The target is a bacterial DNA-binding protein of the MmcQ/YjbR family.

Target sequence: MSFSGATEEVQWEDHLLFKVGGKIFVISALDNTAENMMSMKCDPEIFDELVESEGIVPAPYLAKAKWIAVKKNCRLKPAELKALIKTSYNLVFQKLPKRVKTEIQFPS

Starting nanobody, numbered sequentially along its chain: QVQLVESGGGLVQVGGSLRLSCVVSGSDFDYYDVGWYRQAPGKRREMVADILDEGITMYAGSVKGRFTISRDNAKKTSYLQMNNVKPEDTGVYYCRLDGLYSYWGQGTQVTVSS

Predicted complex (target, then binder):
């Protein structure tokens, strides 16, 4: 699945960060033993319900920003996970400055 | 145009403390994530600490518990508080703004003496 303007980089020694317009929308653990597989921004309207699901918790240090962490034991189907990732992308994209949004859509 | 000026570097004794500042000019400071990096002679530039626009912080393992990154969006400034410094902390410290493009300051030298 491709997201316009998305990039990835390894940071913090053992995390893969997915960014749009320079802002993180998914944090992925590179360590296969990590309890939290990935974290992403969540639609605030479903956050409280979603974190009650098995394998989904408020992301450490990011809960006030409505980020969720998805554990290996979650019951999400692949399509559901992709939809959550897409939502995170959209939420982060919408907060970008207008000039940054324009650059992503119409690169020079 | 975005410009970054680091300050606060100098000579510090092992076990001492030093506070670095990075003052940013230009618009949209709140949008950028801020990073502090360092480079010792003969080594690659390495990440020291990051602070995101929402205030979340991440640290390199070698400085966790000793260094604190902060930001003051009203002053367009980031701070790196360096406590309990060690000889391996010696190097040039750079401030980086991360957005669609990245911007770097010129660096400030920190030298830890025994």
């Amino acid at each position: 699945m491709s997201f316009s303007g998305a990039t990835e980089e390894v940071q913090w020694e053992d995390h893969l960060l997915f960014k749009v317009g320079g802002k993180i929308f998914v944090i992925s653990a590179l360590d296969n033993t990590a309890e939290n597989m990935m974290s992403m921004k969540c639609d605030p309207e479903i956050f409280d319900e979603l974190v009650e699901s098995e394998g989904i918790v408020p992301a450490p240090y990011l809960a006030k920003a409505k980020w969720i962490a998805v554990k290996k034991n979650c019951r999400l189907k692949p399509a559901e996970l992709k939809a959550l990732i897409k939502t995170s992308y959209n939420l982060v994209f919408q907060k970008l400055p207008k000039r940054v949004k324009t650059e992503i859509q119409f690169p020079s | 145009q975005v410009q970054l000026v680091e300050s606060g570097g100098g000579l510090v004794q092992v076990g001492g403390s030093l506070r670095l500042s990075c003052v940013v000019s230009g618009s949209d400071f709140d949008y950028y994530d801020v990073g502090w990096y360092r480079q010792a002679p003969g080594k690659r530039r390495e990440m020291v600490a990051d602070i995101l626009d929402e205030g979340i912080t991440m640290y390199a393992g070698s400085v966790k518990g000793r260094f604190t990154i902060s930001r003051d969006n009203a002053k367009k400034t980031s701070y790196l508080q360096m406590n309990n410094v060690k000889p391996e902390d010696t190097g040039v410290y750079y401030c980086r703004l991360d957005g669609l493009y990245s911007y770097w300051g010129q660096g400030t030298q920190v030298t830890v003496s025994s």

All structures here are computed, and effects on binding are judged from those predictions rather than measured.

The first variant carries Y32R in CDR1. Relative to the starting design, this replacement is predicted to leave an equivalent binder. The binder's Tyr32 hydrogen-bonds to Arg99, on a target helix, whereas arginine puts a positive charge beside that positive residue. Elsewhere, the binder's Arg96 gains a salt bridge to the target's Glu9, among other shifts, so gains and losses may cancel. The starting design remains the current lead.

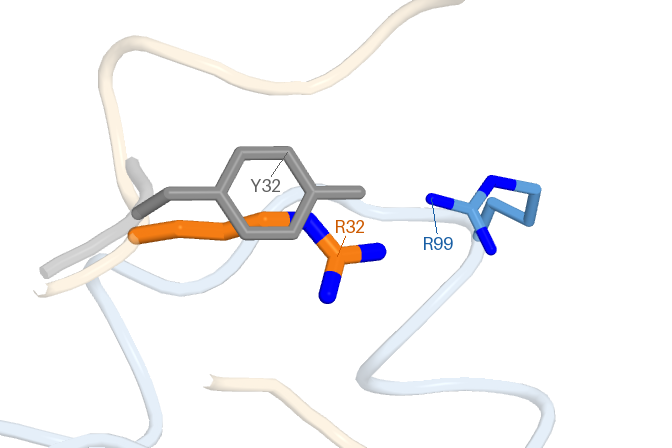
Y32R near the target's Arg99, with the old side chain in gray, the new one in orange and target residues in blue. Only one of the repeated predictions is pictured each time, with dashes for its possible hydrogen bonds; the discussion ignores those that don't recur across predictions.

I56V, in CDR2, is probably neutral for predicted binding. Isoleucine rests against Leu62 in a target loop, and valine, one carbon smaller, touches both Leu62 and neighboring Tyr61. Either side chain seems to supply the nonpolar surface this patch suits. The current lead is unchanged.

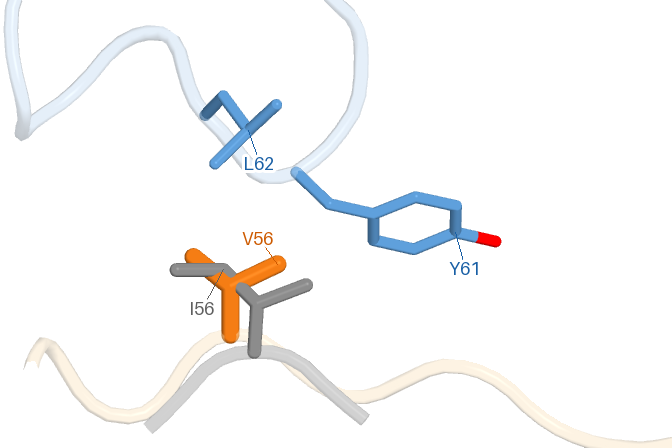
I56V with the target's Tyr61 and Leu62.

Y31I, in CDR1, appears highly detrimental to binding in the prediction. Tyr31 lies against the target's Lys23, Leu96, Pro97 and Val100 and hydrogen-bonds to the backbone of Gly21, while its own backbone bonds to Lys23. With isoleucine, no reliable bound arrangement emerges, so there are no new contacts to inspect. A short, branched side chain presumably cannot replace a broad ring with a polar tip. Tyr31 stays.

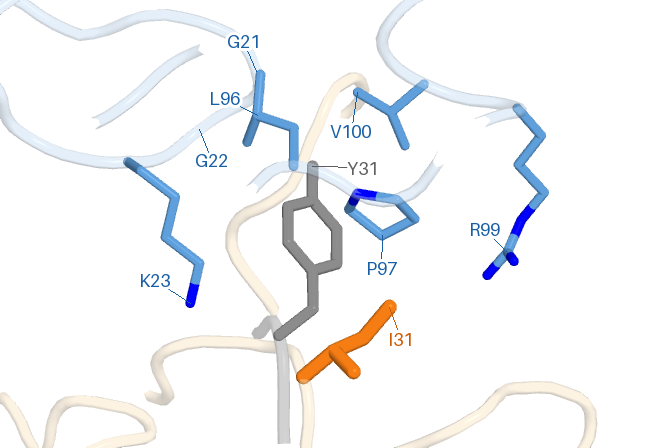
Y31I with the target's Gly21, Lys23, Leu96, Pro97 and Val100.

Benchmarked against the current lead, the CDR2 variant M58P ranks about equally for predicted binding. Methionine and proline both lean on Trp12 in a target loop, and the binder's Leu52 now joins in. The large tryptophan ring can apparently partner quite different shapes. The replacement is not kept.

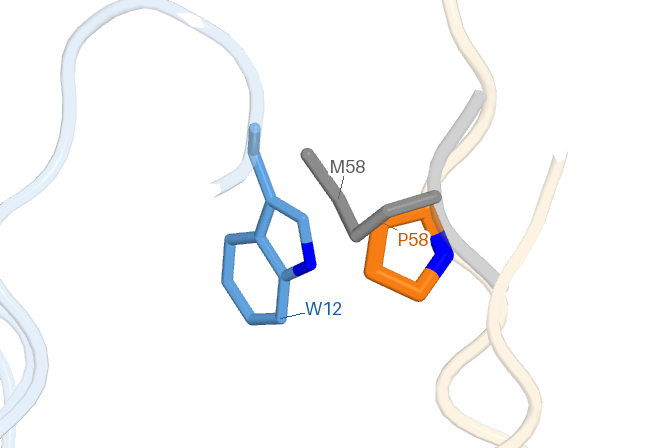
M58P beside the target's Trp12.

Relative to the current lead, L100P in CDR3 makes the nanobody a far poorer binder in the model. Its Leu100 sits against Val100 and Glu103 of the target helix, but the proline variant cannot be placed on the target with confidence. Proline restricts the backbone and has no amide hydrogen to donate, so a distorted loop is a plausible cause. Leucine is retained.

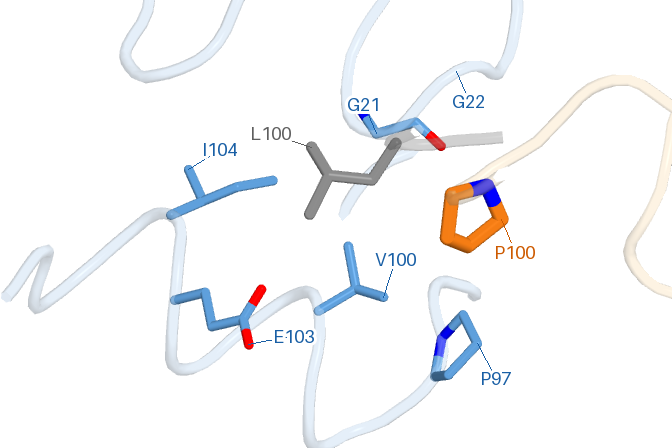
L100P with the target's Gly21, Val100 and Glu103.

Y101W, next along CDR3, is probably a neutral change for computed binding. Tyrosine both lies against the target's Glu103 and hydrogen-bonds to it. Tryptophan keeps only the packing, while the binder's Leu100 gains contact with the target's Gly21. An aromatic face may be enough here, and the current lead stands.

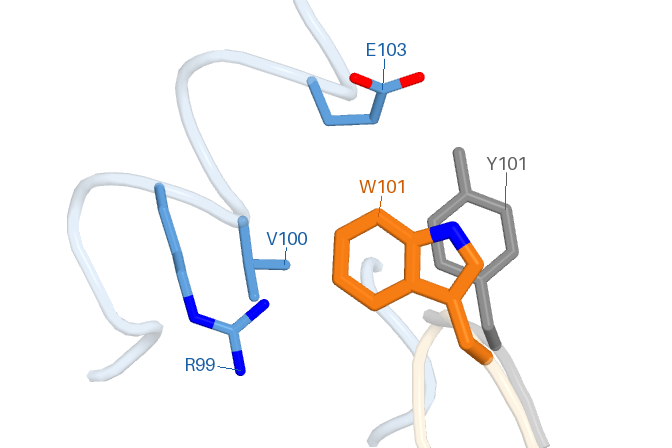
Y101W beside the target's Glu103.

D33Y, in CDR1, appears beneficial to predicted binding. Asp33 forms a salt bridge with Lys23 on a target strand. Tyrosine instead packs against Lys23 and Ile24 and hydrogen-bonds to the backbone of Ile24. Elsewhere, the binder's Leu52 gains contact with the target's Trp12, and its Glu54 loses a salt bridge to the target's Lys41.

Lysine has a long hydrocarbon stem beneath its charge, and an aromatic ring can cover it. That burial, together with the backbone bond, probably outweighs an ion pair that must compete with water. This variant becomes the current lead.

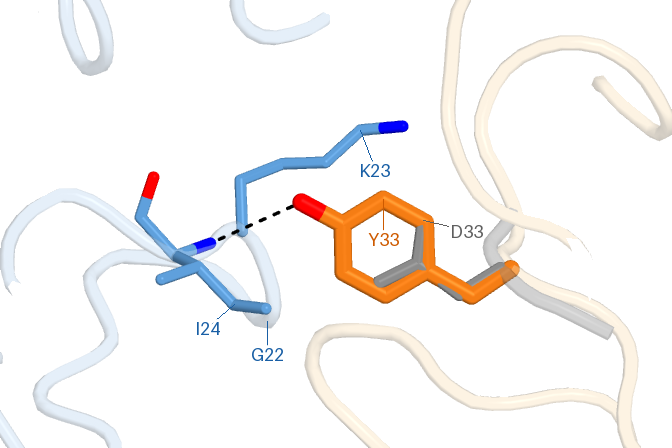
D33Y with the target's Lys23 and Ile24.

Benchmarked against this new lead, the CDR3 variant G99D ranks lower for predicted binding. The binder's Gly99 only grazes the target's Gly21 and Gly22. Aspartate adds a salt bridge to the target's Arg99 and a backbone-to-backbone hydrogen bond with Gly22, but the binder's Tyr31 loses contact with the target's Val100, and its Arg96 sits near the like-charged target Lys19. Glycine may allow a close fit that a side chain disturbs, so attractive new contacts need not add up to a gain. Gly99 stays.

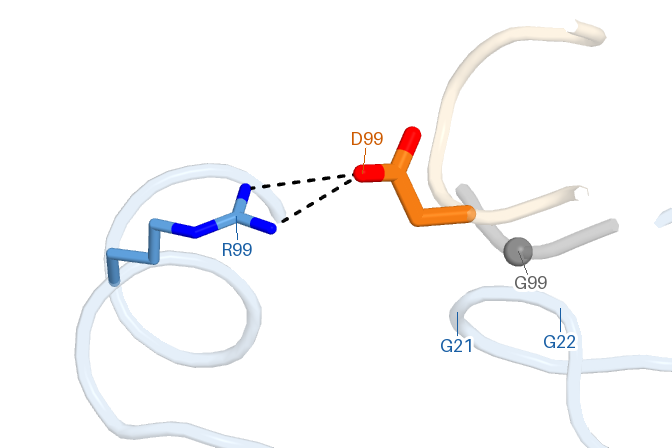
G99D with the target's Gly21, Gly22 and Arg99.

Relative to the current lead, Y32W in CDR1 gives a poorer predicted binder. The hydrogen bond from Tyr32 to the target's Arg99 is exchanged for packing against the target's Val100. Arginine also gave up that bond without a net cost, though in the starting design, so its loss is an incomplete explanation. The bulkier ring may simply fit less well, and it is not adopted.

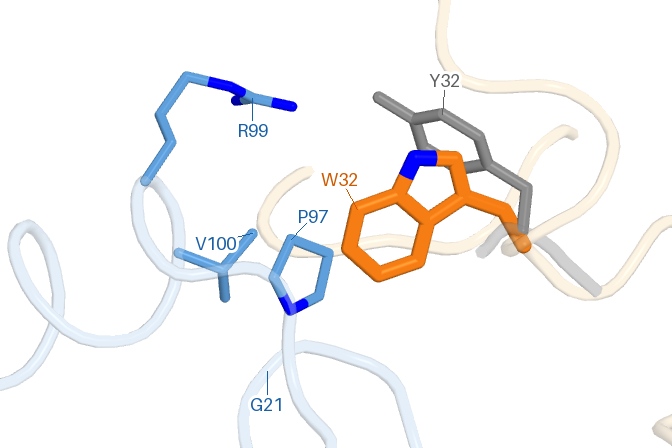
Y32W with the target's Arg99 and Val100.

Y32D, at the same position, probably yields a worse binder, according to the prediction. A negative charge looks like a natural partner for the target's Arg99, yet aspartate loses the tyrosine's hydrogen bond and makes no consistent contact with the target. It may be too short, since complementary charges help most when they can meet. The current lead keeps Tyr32.

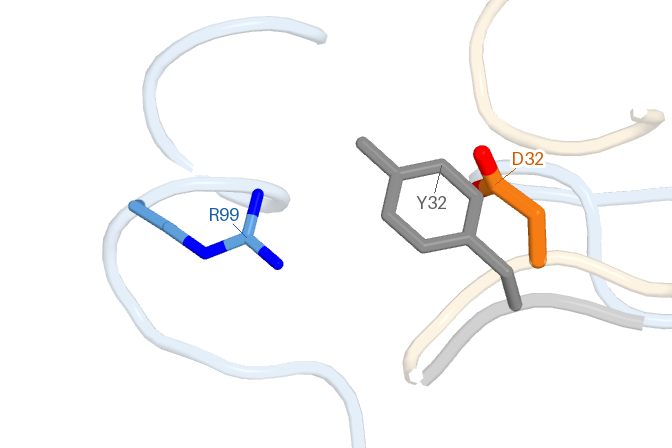
Y32D near the target's Arg99.

I56L, in CDR2, appears inconsequential for modelled binding. Like valine before it, leucine extends the isoleucine's contact with the target's Leu62 to include Tyr61. This patch seems to accept aliphatic side chains regardless of where they branch. Ile56 remains in the current lead.

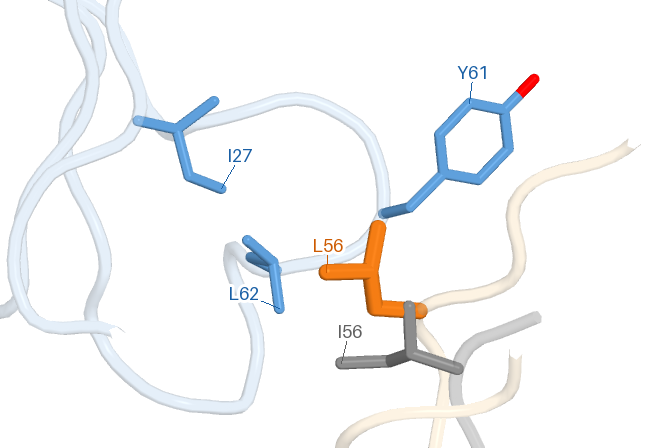
I56L with the target's Tyr61 and Leu62.

Benchmarked against the current lead, the CDR1 variant Y31L ranks lower in predicted binding. Leucine preserves the backbone hydrogen bond to the target's Lys23 and still touches Pro97. It gives up the bond to Gly21 and the packing against Lys23, Leu96 and Val100, and the binder's Tyr32 also lets go of the target's Arg99. As with isoleucine, nonpolar character alone seems insufficient without the ring's reach and hydroxyl. The replacement is dropped.

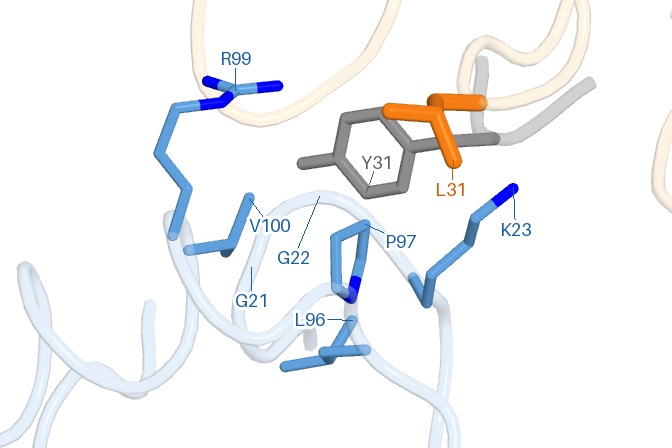
Y31L with the target's Gly21, Lys23, Leu96, Pro97 and Val100.

Relative to the current lead, M58R in CDR2 is expected to give an equivalent binder. Arginine lies against the target's Trp12 as methionine does, which is reasonable for a long side chain ending in a flat, positive group. The binder's Asp50 loses its hydrogen bond to Trp12, while its Asp98 no longer crowds the like-charged target Glu9. These shifts may offset each other, and the replacement is not carried forward.

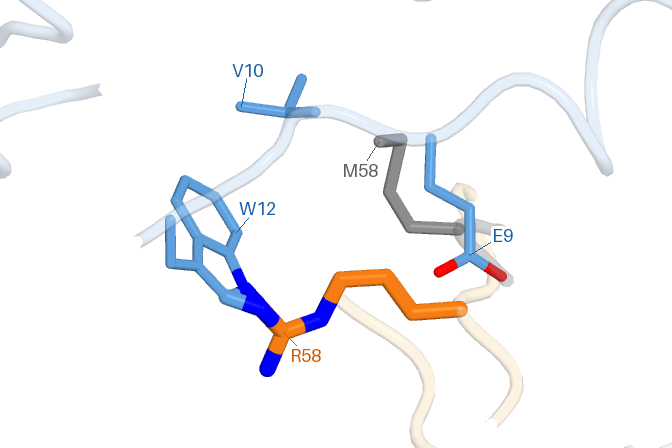
M58R with the target's Glu9 and Trp12.

D98K, a charge reversal in CDR3, is probably neutral for predicted binding. Asp98 forms a salt bridge with the target's Lys19 but also lies close to the negative Glu9. Lysine has neither interaction and merely brushes the target's Gln11 and Gly22. Removing an attraction and a repulsion together plausibly leaves the balance unchanged, and Asp98 stays.

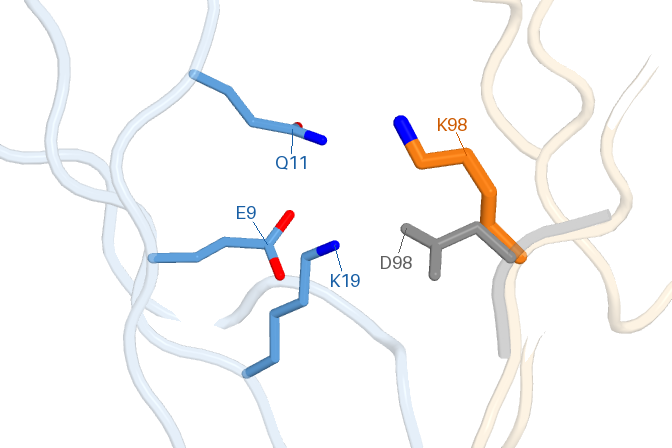
D98K with the target's Glu9, Gln11 and Lys19.

L100T, also in CDR3, appears to matter little for computed binding. Leucine packs against the target's Gly21, Val100 and Glu103, whereas threonine only skims Gly21, Gly22 and Val100. Hydrogen bonds from the binder's Tyr32 and Tyr101, to the target's Arg99 and Glu103 respectively, disappear too. The contacts do not explain why this costs so little, but the result suggests that proline's problem lay in the backbone more than in lost packing. The current lead is unchanged.

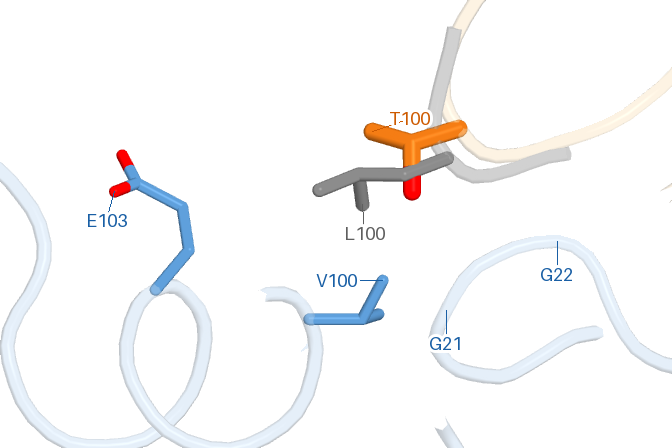
L100T with the target's Gly21, Gly22, Val100 and Glu103.

Benchmarked against the current lead, the CDR2 variant M58V ranks higher for predicted binding. Valine rests on the target's Trp12 just as methionine does, and the binder's Tyr32 loses its hydrogen bond to the target's Arg99, so the contacts do not account for the gain. A compact, branched side chain may suit the local backbone and have less freedom to lose on binding. Small size alone is unlikely to be the reason, since proline brought no gain in the starting design. This variant, carrying D33Y and M58V, becomes the current lead.

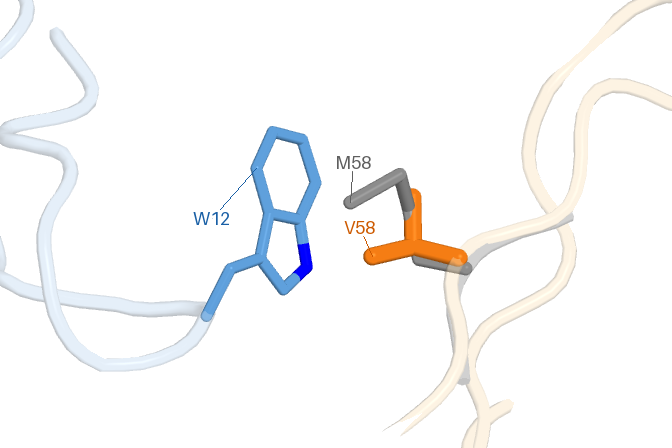
M58V beside the target's Trp12.

Relative to that lead, Y31E in CDR1 makes a far poorer binder in the prediction. Glutamate keeps the backbone bond to the target's Lys23 and the contact with Pro97, and gains a salt bridge to Arg99. It loses the bond to Gly21 and the packing against Lys23 and Val100, while the binder's Leu100 also parts from the target's Gly21. An ion pair apparently cannot make up for removing the ring from this largely nonpolar site. Tyr31 is retained.

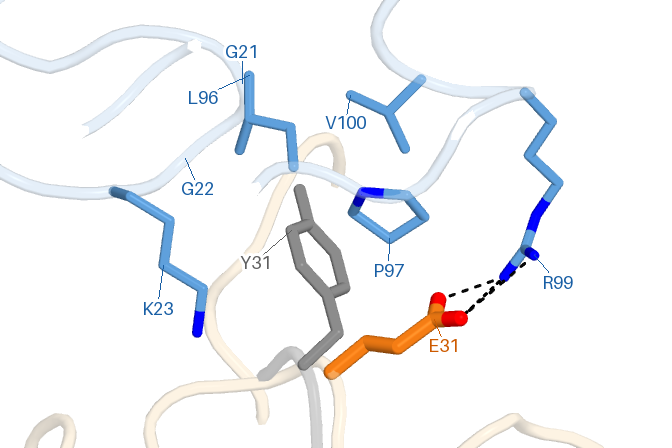
Y31E with the target's Gly21, Lys23, Pro97, Arg99 and Val100.

The best design overall combines D33Y and M58V. It is predicted to bind far better than the starting nanobody, although confidence in its modelled interface is only moderate.

Final sequence: QVQLVESGGGLVQVGGSLRLSCVVSGSDFDYYYVGWYRQAPGKRREMVADILDEGITVYAGSVKGRFTISRDNAKKTSYLQMNNVKPEDTGVYYCRLDGLYSYWGQGTQVTVSS

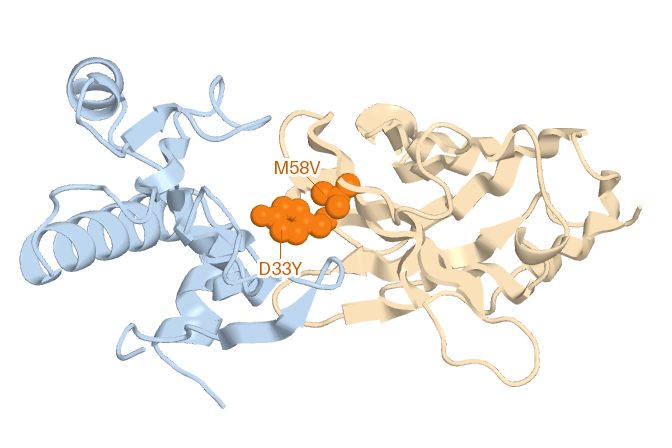
The whole final complex, with the target in pale blue, the binder in pale orange and the side chains changed by D33Y and M58V as orange spheres.

For this target, the predictions favor tyrosines at binder positions 31 and 33, packed around the target's Lys23 and hydrogen-bonded to the backbone at Gly21 and Ile24. Position 31, which also covers the target's Pro97 and Val100, is the most demanding of those tested. They also favor a nonpolar cluster on the target's Trp12, formed by the binder's Met47, Leu52 and Val58, with valine the best residue tried at 58.

Other binder positions are more forgiving in the models. Position 56 takes isoleucine, valine or leucine against the target's Leu62, position 101 takes tyrosine or tryptophan against its Glu103, position 100 takes leucine or threonine, and position 98 tolerates either charge. The binder's Asp28, Asp53 and Arg96 pair with the target's Arg99, Lys23 and Glu9, though these pairs are not tested directly.

The predictions argue against aliphatic or acidic replacements at binder position 31, tryptophan or aspartate at 32, aspartate in place of Gly99, and proline at 100. Across the interface, they favor close aromatic packing with backbone hydrogen bonds over acids added near the target's Arg99.